# Changing a nanobody against a bacterial DUF1579 protein

The target is a bacterial DUF1579 domain-containing protein: MTTIRDLDRLTGTWTVTGGATGTVTYTWLDGGHFLVQHIDLHQNGQHVTGIEIIGHHRPFGAEQADPDVTSRFYGRDGETLDYVYDIDGDTLTIWGGHRGSPARYRADFDAEGTTLSGEWVWPGGSYRATQTRVR

The starting nanobody, numbered sequentially along its chain: EVQLVESGGGLVQAGESLRLSCAASGSLDLFMDMGWYRQPPGKQREGVAAIIIDDELEYAESVKGRFAISKANAKNTVYLQMNSLRPEDTAVYYCKVRQGRASYWGQGTQVTVSS

Structure prediction before any mutation:
């Protein structure tokens, strides 16, 4: 079962190459419950910027947080997008919307933990997106 | 670069129908979802209808039963059939498609519904 702590491997700044290019930066929100991804990418002529907040949801009145690691992306055009994160060994999976979605990113960490090599896929398309740690 | 061109807007009387078209410059298979949004006078842009992952359809509550979204992959075109139009449907209607976190918007087409 993936926890938000398993995503500590993502912290820092990554250069993204492939079907999207630019930079993503992951930092912990104070309190250690949420990881914040700052996104600054270019894809097919569009400048994609925003933040994504990743963690275990705990709605008002819930005794425990949701066991899934989920996120919401907040973009420059005002639209929000939801995701589910999973790490299994050295494989990162990001499901679009819900766990098991046909739209998902899957990538493998290299042995050094400095490169995530992967791709987004969905019905009818795909693109590669490799993340290389800057620091 | 992805381009979207909306057409089919105009002035109609309440109760009439319009069909909007959104022609994409490339294959619709390049996108994870697609949809129609509208901006009423003096209000923020709001979602109207979408074809989401697995070709499921989503509609705003205010248009359910009156509007229908569809696509023709062979024509790279997304449609919005708008029936039983009301004055409150008056807005600029925008087509949008998405690939990952990237959204591509058309320039919009005006729909005006007179009482």
């Amino acid at each position: 079962m993936t926890t938000i702590r398993d995503l500590d491997r993502l912290t820092g700044t990554w250069t993204v190459t492939g079907g999207a290019t630019g930079t993503v930066t992951y930092t912990w929100l104070d309190g250690g419950h949420f990881l914040v991804q700052h996104i600054d990418l270019h894809q097919n002529g569009q400048h994609v910027t925003g933040i994504e907040i990743i963690g275990h949801h705990r709605p008002f009145g819930a005794e425990q947080a949701d066991p899934d690691v989920t996120s919401r992306f907040y973009g420059r055009d005002g639209e929000t997008l939801d995701y589910v994160y999973d790490i299994d060994g050295d494989t990162l999976t990001i499901w679009g919307g819900h766990r098991g979605s046909p739209a998902r990113y899957r990538a493998d960490f290299d042995a050094e933990g400095t490169t995530l090599s992967g791709e987004w896929v969905w019905p009818g398309g795909s693109y590669r997106a490799t993340q290389t740690r800057v620091r | 670069e992805v381009q979207l061109v909306e057409s089919g807007g105009g002035l109609v009387q309440a109760g009439e129908s319009l069909r909007l078209s959104c022609a994409a410059s490339g294959s619709l298979d390049l996108f994870m979802d697609m949809g129609w949004y509208r901006q009423p006078p003096g209000k923020q842009r709001e979602g109207v209808a979408a074809i989401i992952i697995d070709d499921e359809l989503e509609y705003a509550e205010s248009v359910k039963g009156r509007f229908a979204i569809s696509k023709a992959n062979a024509k790279n075109t997304v449609y919005l059939q708008m029936n039983s139009l009301r004055p409150e449907d008056t807005a600029v209607y925008y087509c949008k498609v998405r690939q990952g976190r990237a959204s591509y918007w058309g320039q919009g087409t005006q729909v005006t519904v007179s009482s």

All structures and effects described here are predicted by a model, and none has been measured.

Mutant 1. The nanobody receives leucine in place of Asp54 (CDR2) and lysine in place of Arg98 (CDR3). Their original contacts are unknown because the starting design has no reliable placement on the target. The mutant comes out behind in the prediction, also without a settled position, so the start remains the working design.

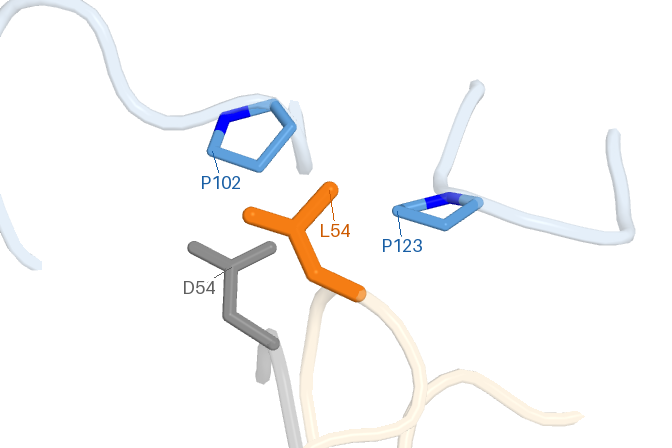
Leucine in place of Asp54 near target Pro102 and Pro123, with the old side chain gray, the new one orange and target residues blue. In every panel, a dashed line is a polar contact in that particular model; the text goes by what most predictions agree on, which may be fewer bonds.

Mutant 2. Asparagine goes in place of both Arg101 and Ala102, CDR3 residues with no known partners. Computed binding goes down, and the pair is dropped. The placement is still too uncertain to suggest why.

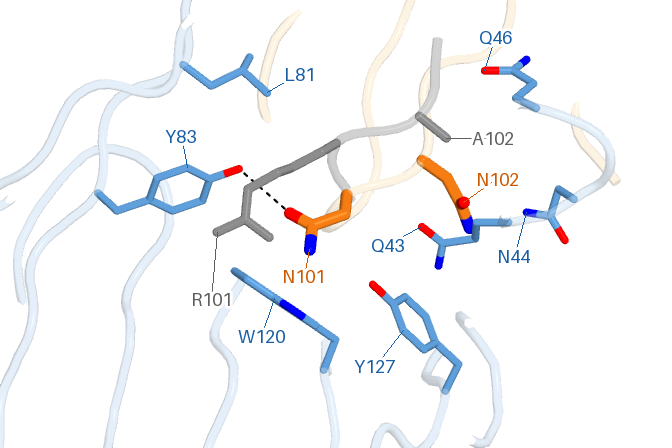
Asparagines in place of Arg101 and Ala102, with target Gln43, Leu81 and Tyr83.

Mutant 3. CDR1 takes glycine in place of Asp29 and tyrosine in place of Leu30, while CDR2 takes asparagine in place of Ile53; none has established contacts. The prediction hardly moves. No dependable interface emerges, and the working design stands.

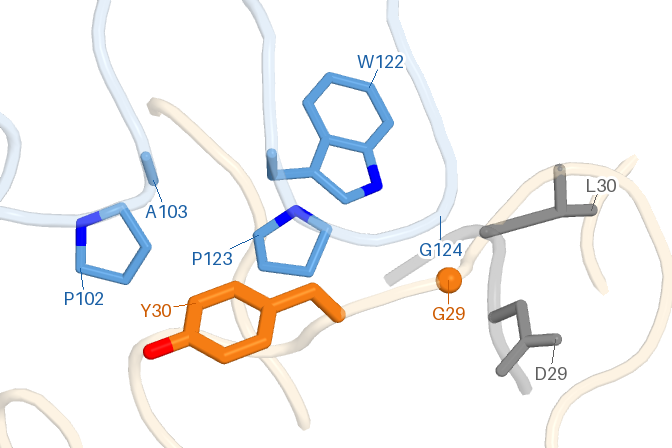
Glycine and tyrosine in place of Asp29 and Leu30, near target Trp122, Pro123 and Gly124.

Mutant 4. Methionine goes in place of Gly100, a CDR3 residue whose partners are undefined. Computed binding stays about level, and the change is not kept. Met100 lies against target Trp120 and Tyr127, but reaching these aromatic rings apparently is not enough.

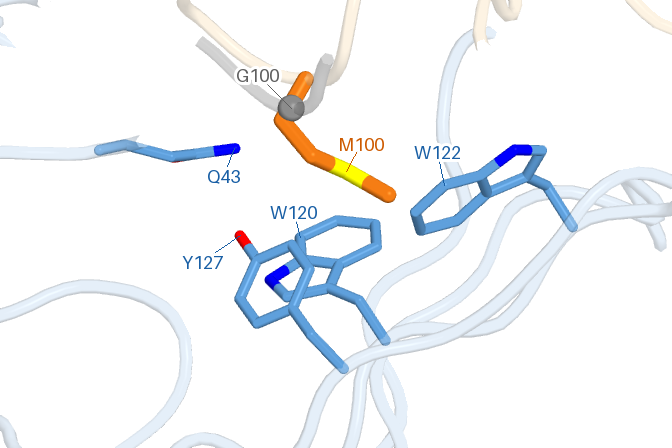
Methionine in place of Gly100, with target Trp120, Trp122 and Tyr127.

Mutant 5. CDR1 receives serine in place of Asp29, which has no assignable contacts. The calculation favors this mutant, making it the working design. Ser29 hydrogen-bonds through its backbone to target Trp122. Since that bond does not use the side chain, a small, uncharged residue may simply help the loop settle.

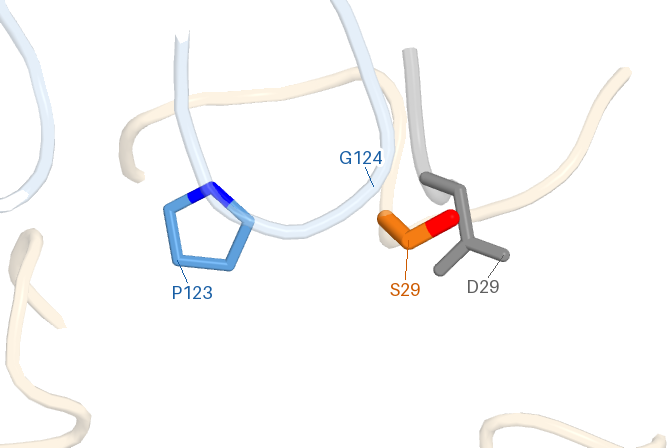
Serine in place of Asp29, beside target Pro123 and Gly124.

Mutant 6. Histidine goes in place of Ala102, which rests against target Gln43. The change is expected to hurt badly and is discarded. The nanobody loses its defined placement, suggesting that a ring is too bulky where a methyl group fits.

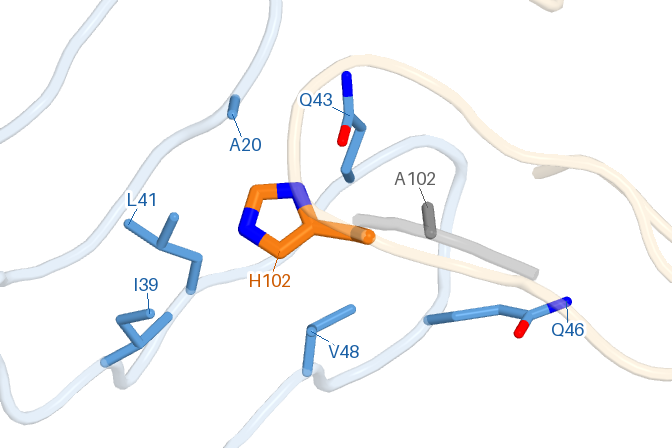
Histidine in place of Ala102, with target Leu41, Gln43 and Val48.

Mutant 7. CDR3 takes valine in place of Gly100 and histidine in place of Tyr104. The glycine grazes target Leu81, Tyr83 and Tyr127; the tyrosine lies against target Asn44 and Gln46, hydrogen-bonding to Asn44 and the Gln43 backbone. Computed binding goes up, and both changes carry forward. Val100 meets target Trp120 and Tyr127, while His104 bonds to target Asn44 and Gln46. Nanobody Trp105 gains a hydrogen bond to target Asp77, and nanobody Gln99 loses one to Asn44. Valine plausibly suits the aromatic surface, though neither change can be credited alone.

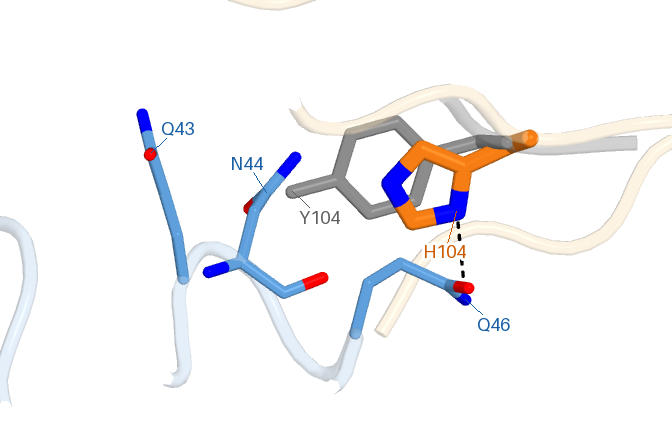
Histidine in place of Tyr104, beside target Gln43, Asn44 and Gln46.

Mutant 8. CDR1 takes glutamine in place of Ser29, whose backbone bonds to target Trp122, and valine in place of Met32, which touches target Ala103, Trp120 and Trp122. The pair is disfavored by the calculation and set aside. Gln29 keeps the backbone bond, but Val32 reaches only Trp122, and nanobody Arg101 shifts from target Leu81 to Val48. Losing methionine's reach may be the cost, although glutamine could contribute.

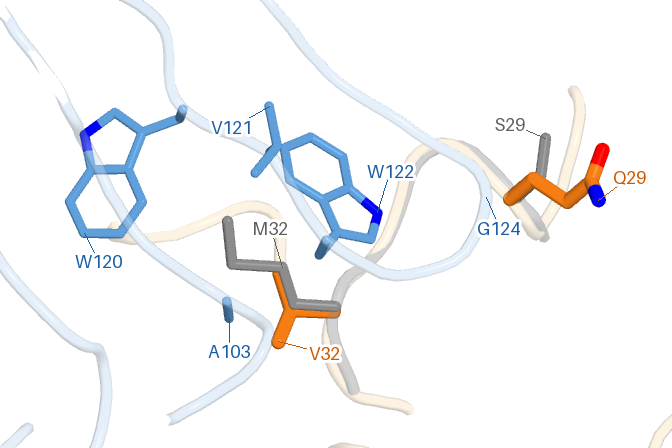
Glutamine and valine in place of Ser29 and Met32, with target Ala103, Trp120 and Trp122.

Mutant 9. Arginine goes in place of Leu30, which skims target Trp122, and tyrosine in place of His104, which bonds to target Asn44 and Gln46. This mutant comes out ahead in the prediction and becomes the working design. Arg30 hydrogen-bonds to Asn44, and Tyr104 regains its bond to the target Gln43 backbone. Nanobody Gln99 also bonds to Asn44, and the nanobody Ser103 backbone to Gln46. The gain may come from this fuller polar network.

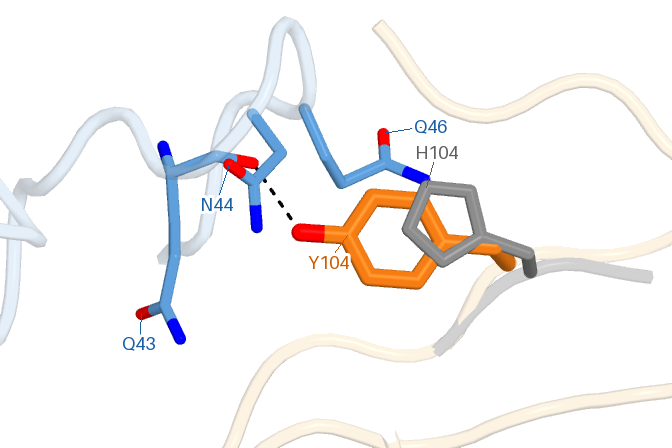
Tyrosine in place of His104, beside target Gln43, Asn44 and Gln46.

Mutant 10. Valine goes in place of Arg30, the CDR1 partner of target Asn44. Computed binding drops sharply, so arginine stays. Val30 only brushes target Trp122, and nanobody Met32 loses touch with target Ala103. In this design, position 30 appears to need a long side chain that donates hydrogen bonds.

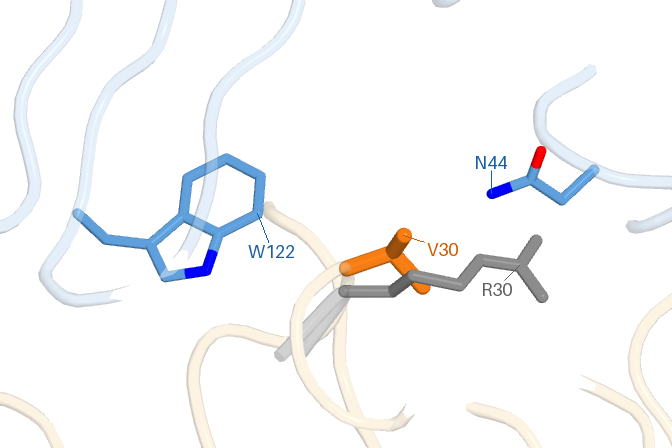
Valine in place of Arg30, with target Asn44 and Trp122.

Mutant 11. CDR2 takes valine in place of Ile53, which leans on target Pro102 and Pro123, and lysine in place of Glu58, which has no lasting contact. The calculation shows no clear preference, and neither is adopted. Val53 retains only Pro102, suggesting that the Pro123 contact matters little.

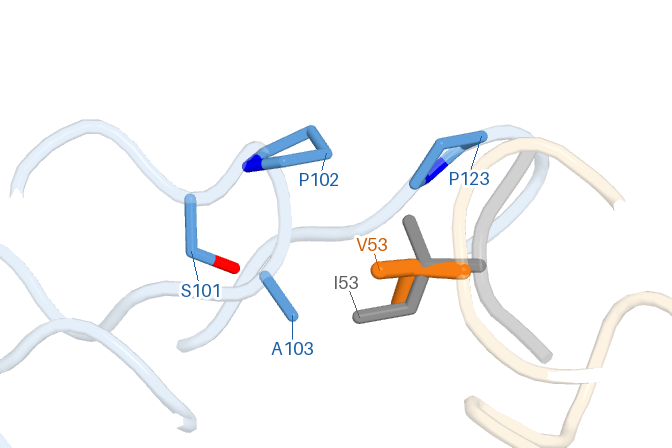
Valine in place of Ile53, near target Pro102 and Pro123.

Mutant 12. Lysine in place of Glu58, a residue without a steady target partner, is now the only change. Predicted binding is essentially unchanged, and glutamate stays. Lysine finds no partner either, which probably explains why reversing the charge does so little.

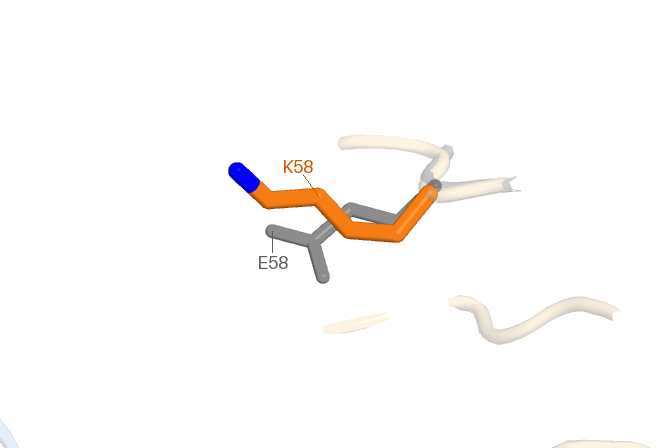
Lysine in place of Glu58, with no target residue near enough to draw.

Mutant 13. Valine goes in place of Arg30, proline in place of Arg101 and isoleucine in place of Ala102. Arg30 bonds to target Asn44, and Ala102 touches target Gln43. Arg101 lies along target Ile39, Phe73 and Tyr83 and forms a salt bridge with Glu52. The mutant falls far behind in the prediction and is rejected. It has no reliable placement. Val30 is already costly alone, so any added harm from losing the salt bridge or crowding position 102 is uncertain.

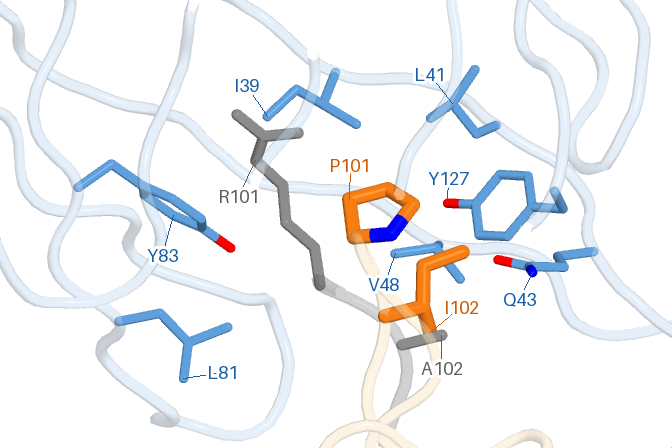
Proline and isoleucine in place of Arg101 and Ala102, with target Ile39, Gln43 and Tyr83.

Mutant 14. CDR3 takes alanine in place of Ser103, which bonds to target Gln46 and Glu79, and glutamate in place of Tyr104, which engages target Gln43, Asn44 and Gln46. The calculation strongly disfavors the pair, and the working design stands. Ala103 loses both hydrogen bonds, Glu104 holds only Gln46, and nanobody Ile53 leaves target Pro123. Removing the ring and adding a charge may loosen this end of the loop, but alanine's share cannot be separated.

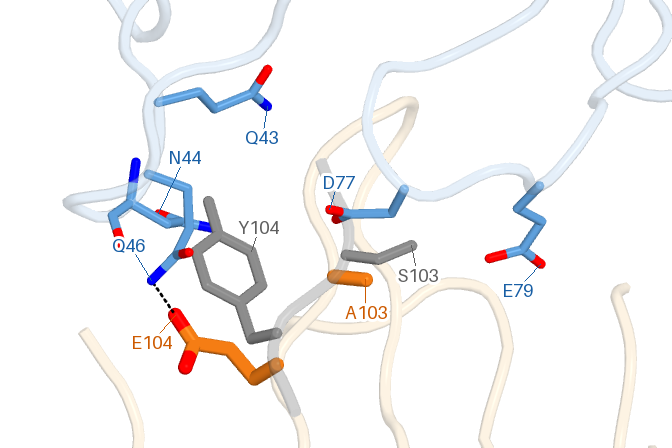
Alanine and glutamate in place of Ser103 and Tyr104, with target Asn44, Gln46 and Glu79.

Mutant 15. Leucine goes in place of Met34 (CDR1), asparagine in place of Ile52 (CDR2) and glycine in place of Ser103. Only the serine has steady contacts, with target Gln46 and Glu79. Together the changes are expected to help, and all are kept. Gly103 preserves the backbone bond to Gln46 but gives up Glu79, while Leu34 and Asn52 stay off the interface. Nanobody Ser29 gains a hydrogen bond to the target Gly124 backbone, nanobody Asp54 gains one to target His98, and nanobody Ile53 trades target Pro123 for Gly96. The benefit may therefore be indirect, through repositioned loops.

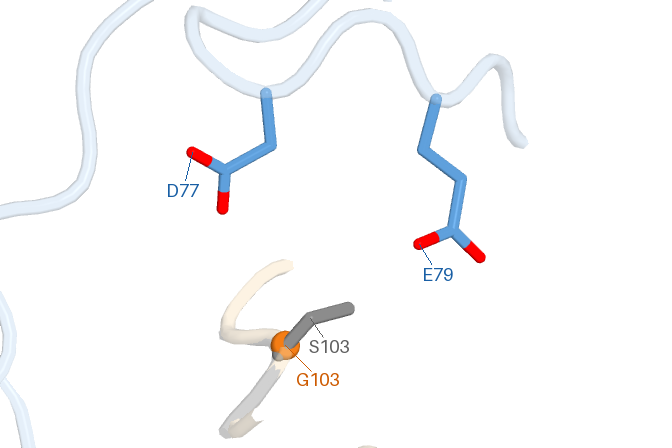
Glycine in place of Ser103, near target Asp77 and Glu79.

Mutant 16. Histidine goes in place of Arg30, glutamine in place of Asp54 and tyrosine in place of Arg101. Arg30 now only grazes target Asn44 and Trp122, and Asp54 bonds to target His98. Arg101 pairs with target Glu52 while lying against Ile39, Phe73 and Leu81. Computed binding falls steeply, and nothing is retained. No dependable placement remains; tyrosine's inability to form the salt bridge is one possible cause.

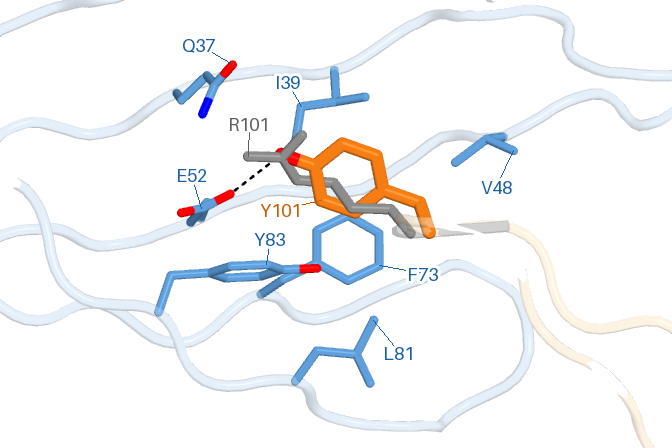
Tyrosine in place of Arg101, among target Ile39, Glu52, Phe73 and Leu81.

Mutant 17. CDR3 takes threonine in place of Lys96, proline in place of Ala102 and glycine in place of Tyr104. The lysine forms a salt bridge with target Glu79, the alanine touches target Gln43, and the tyrosine meets target Gln43, Asn44 and Gln46. The combination is expected to hurt greatly and is dropped. The model cannot place it with confidence, and lost charge, altered backbone shape or the missing ring could each contribute.

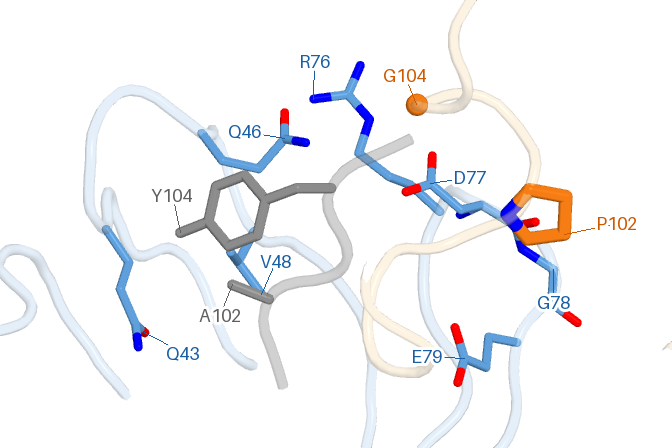
Proline and glycine in place of Ala102 and Tyr104, overlaid on the working design's pose near target Gln43, Gln46 and Glu79.

Mutant 18. Arginine goes in place of Lys96, the partner of target Glu79, and histidine in place of Arg98, which rests on target Leu81. In the prediction this mutant comes out far behind, so it is not kept. Arg96 maintains the salt bridge and His98 still touches Leu81, although nanobody Arg101 no longer does. These modest differences do not explain so large a drop.

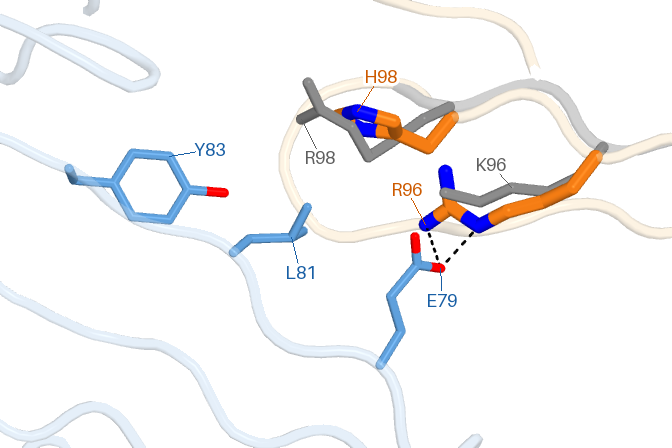
Arginine and histidine in place of Lys96 and Arg98, with target Glu79, Leu81 and Tyr83.

The best design is mutant 15, which is predicted to be far ahead of the start and has a confidently modelled interface. Its new residues are Ser29, Arg30, Leu34, Asn52, Val100 and Gly103.

Its sequence: EVQLVESGGGLVQAGESLRLSCAASGSLSRFMDLGWYRQPPGKQREGVAAINIDDELEYAESVKGRFAISKANAKNTVYLQMNSLRPEDTAVYYCKVRQVRAGYWGQGTQVTVSS

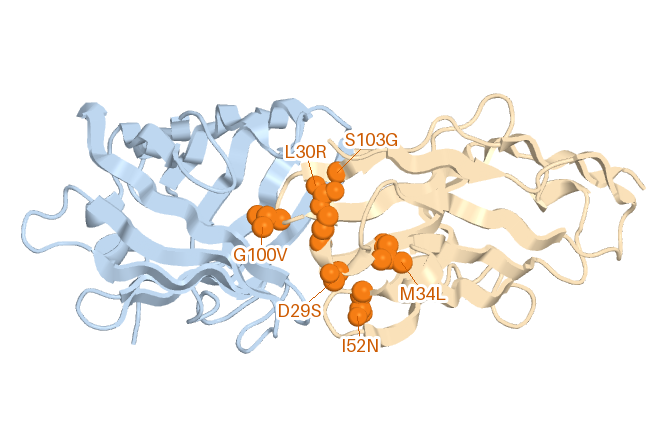
The final complex, with the target pale blue, the nanobody pale orange and side chains that differ from the start as orange spheres.

Against this target, the predictions favor an interface carried mainly by CDR3. Positive side chains at nanobody positions 96 and 101 pair with target Glu79 and Glu52, and the long stem of Arg101 also covers nonpolar surface. A compact hydrophobic residue at 100 meets target Trp120 and Tyr127. Nanobody Gln99, a small Ala102, the Gly103 backbone and an aromatic Tyr104 engage the polar stretch of target Gln43, Asn44 and Gln46.

In the other loops, the favored design has a small polar residue at 29 and a long hydrophobic one at 32 beside target Trp122, a nonpolar residue at 53, and Asp54 bonded to target His98. Many of these preferences rest on combined changes. The clearest things to avoid, each strongly disfavored alone, are bulky histidine at 102 and valine in place of Arg30, even though that arginine ends up making little contact. The predictions also disfavor combinations that remove Arg101, strip the ring from 104, or exchange Lys96 and Arg98 together.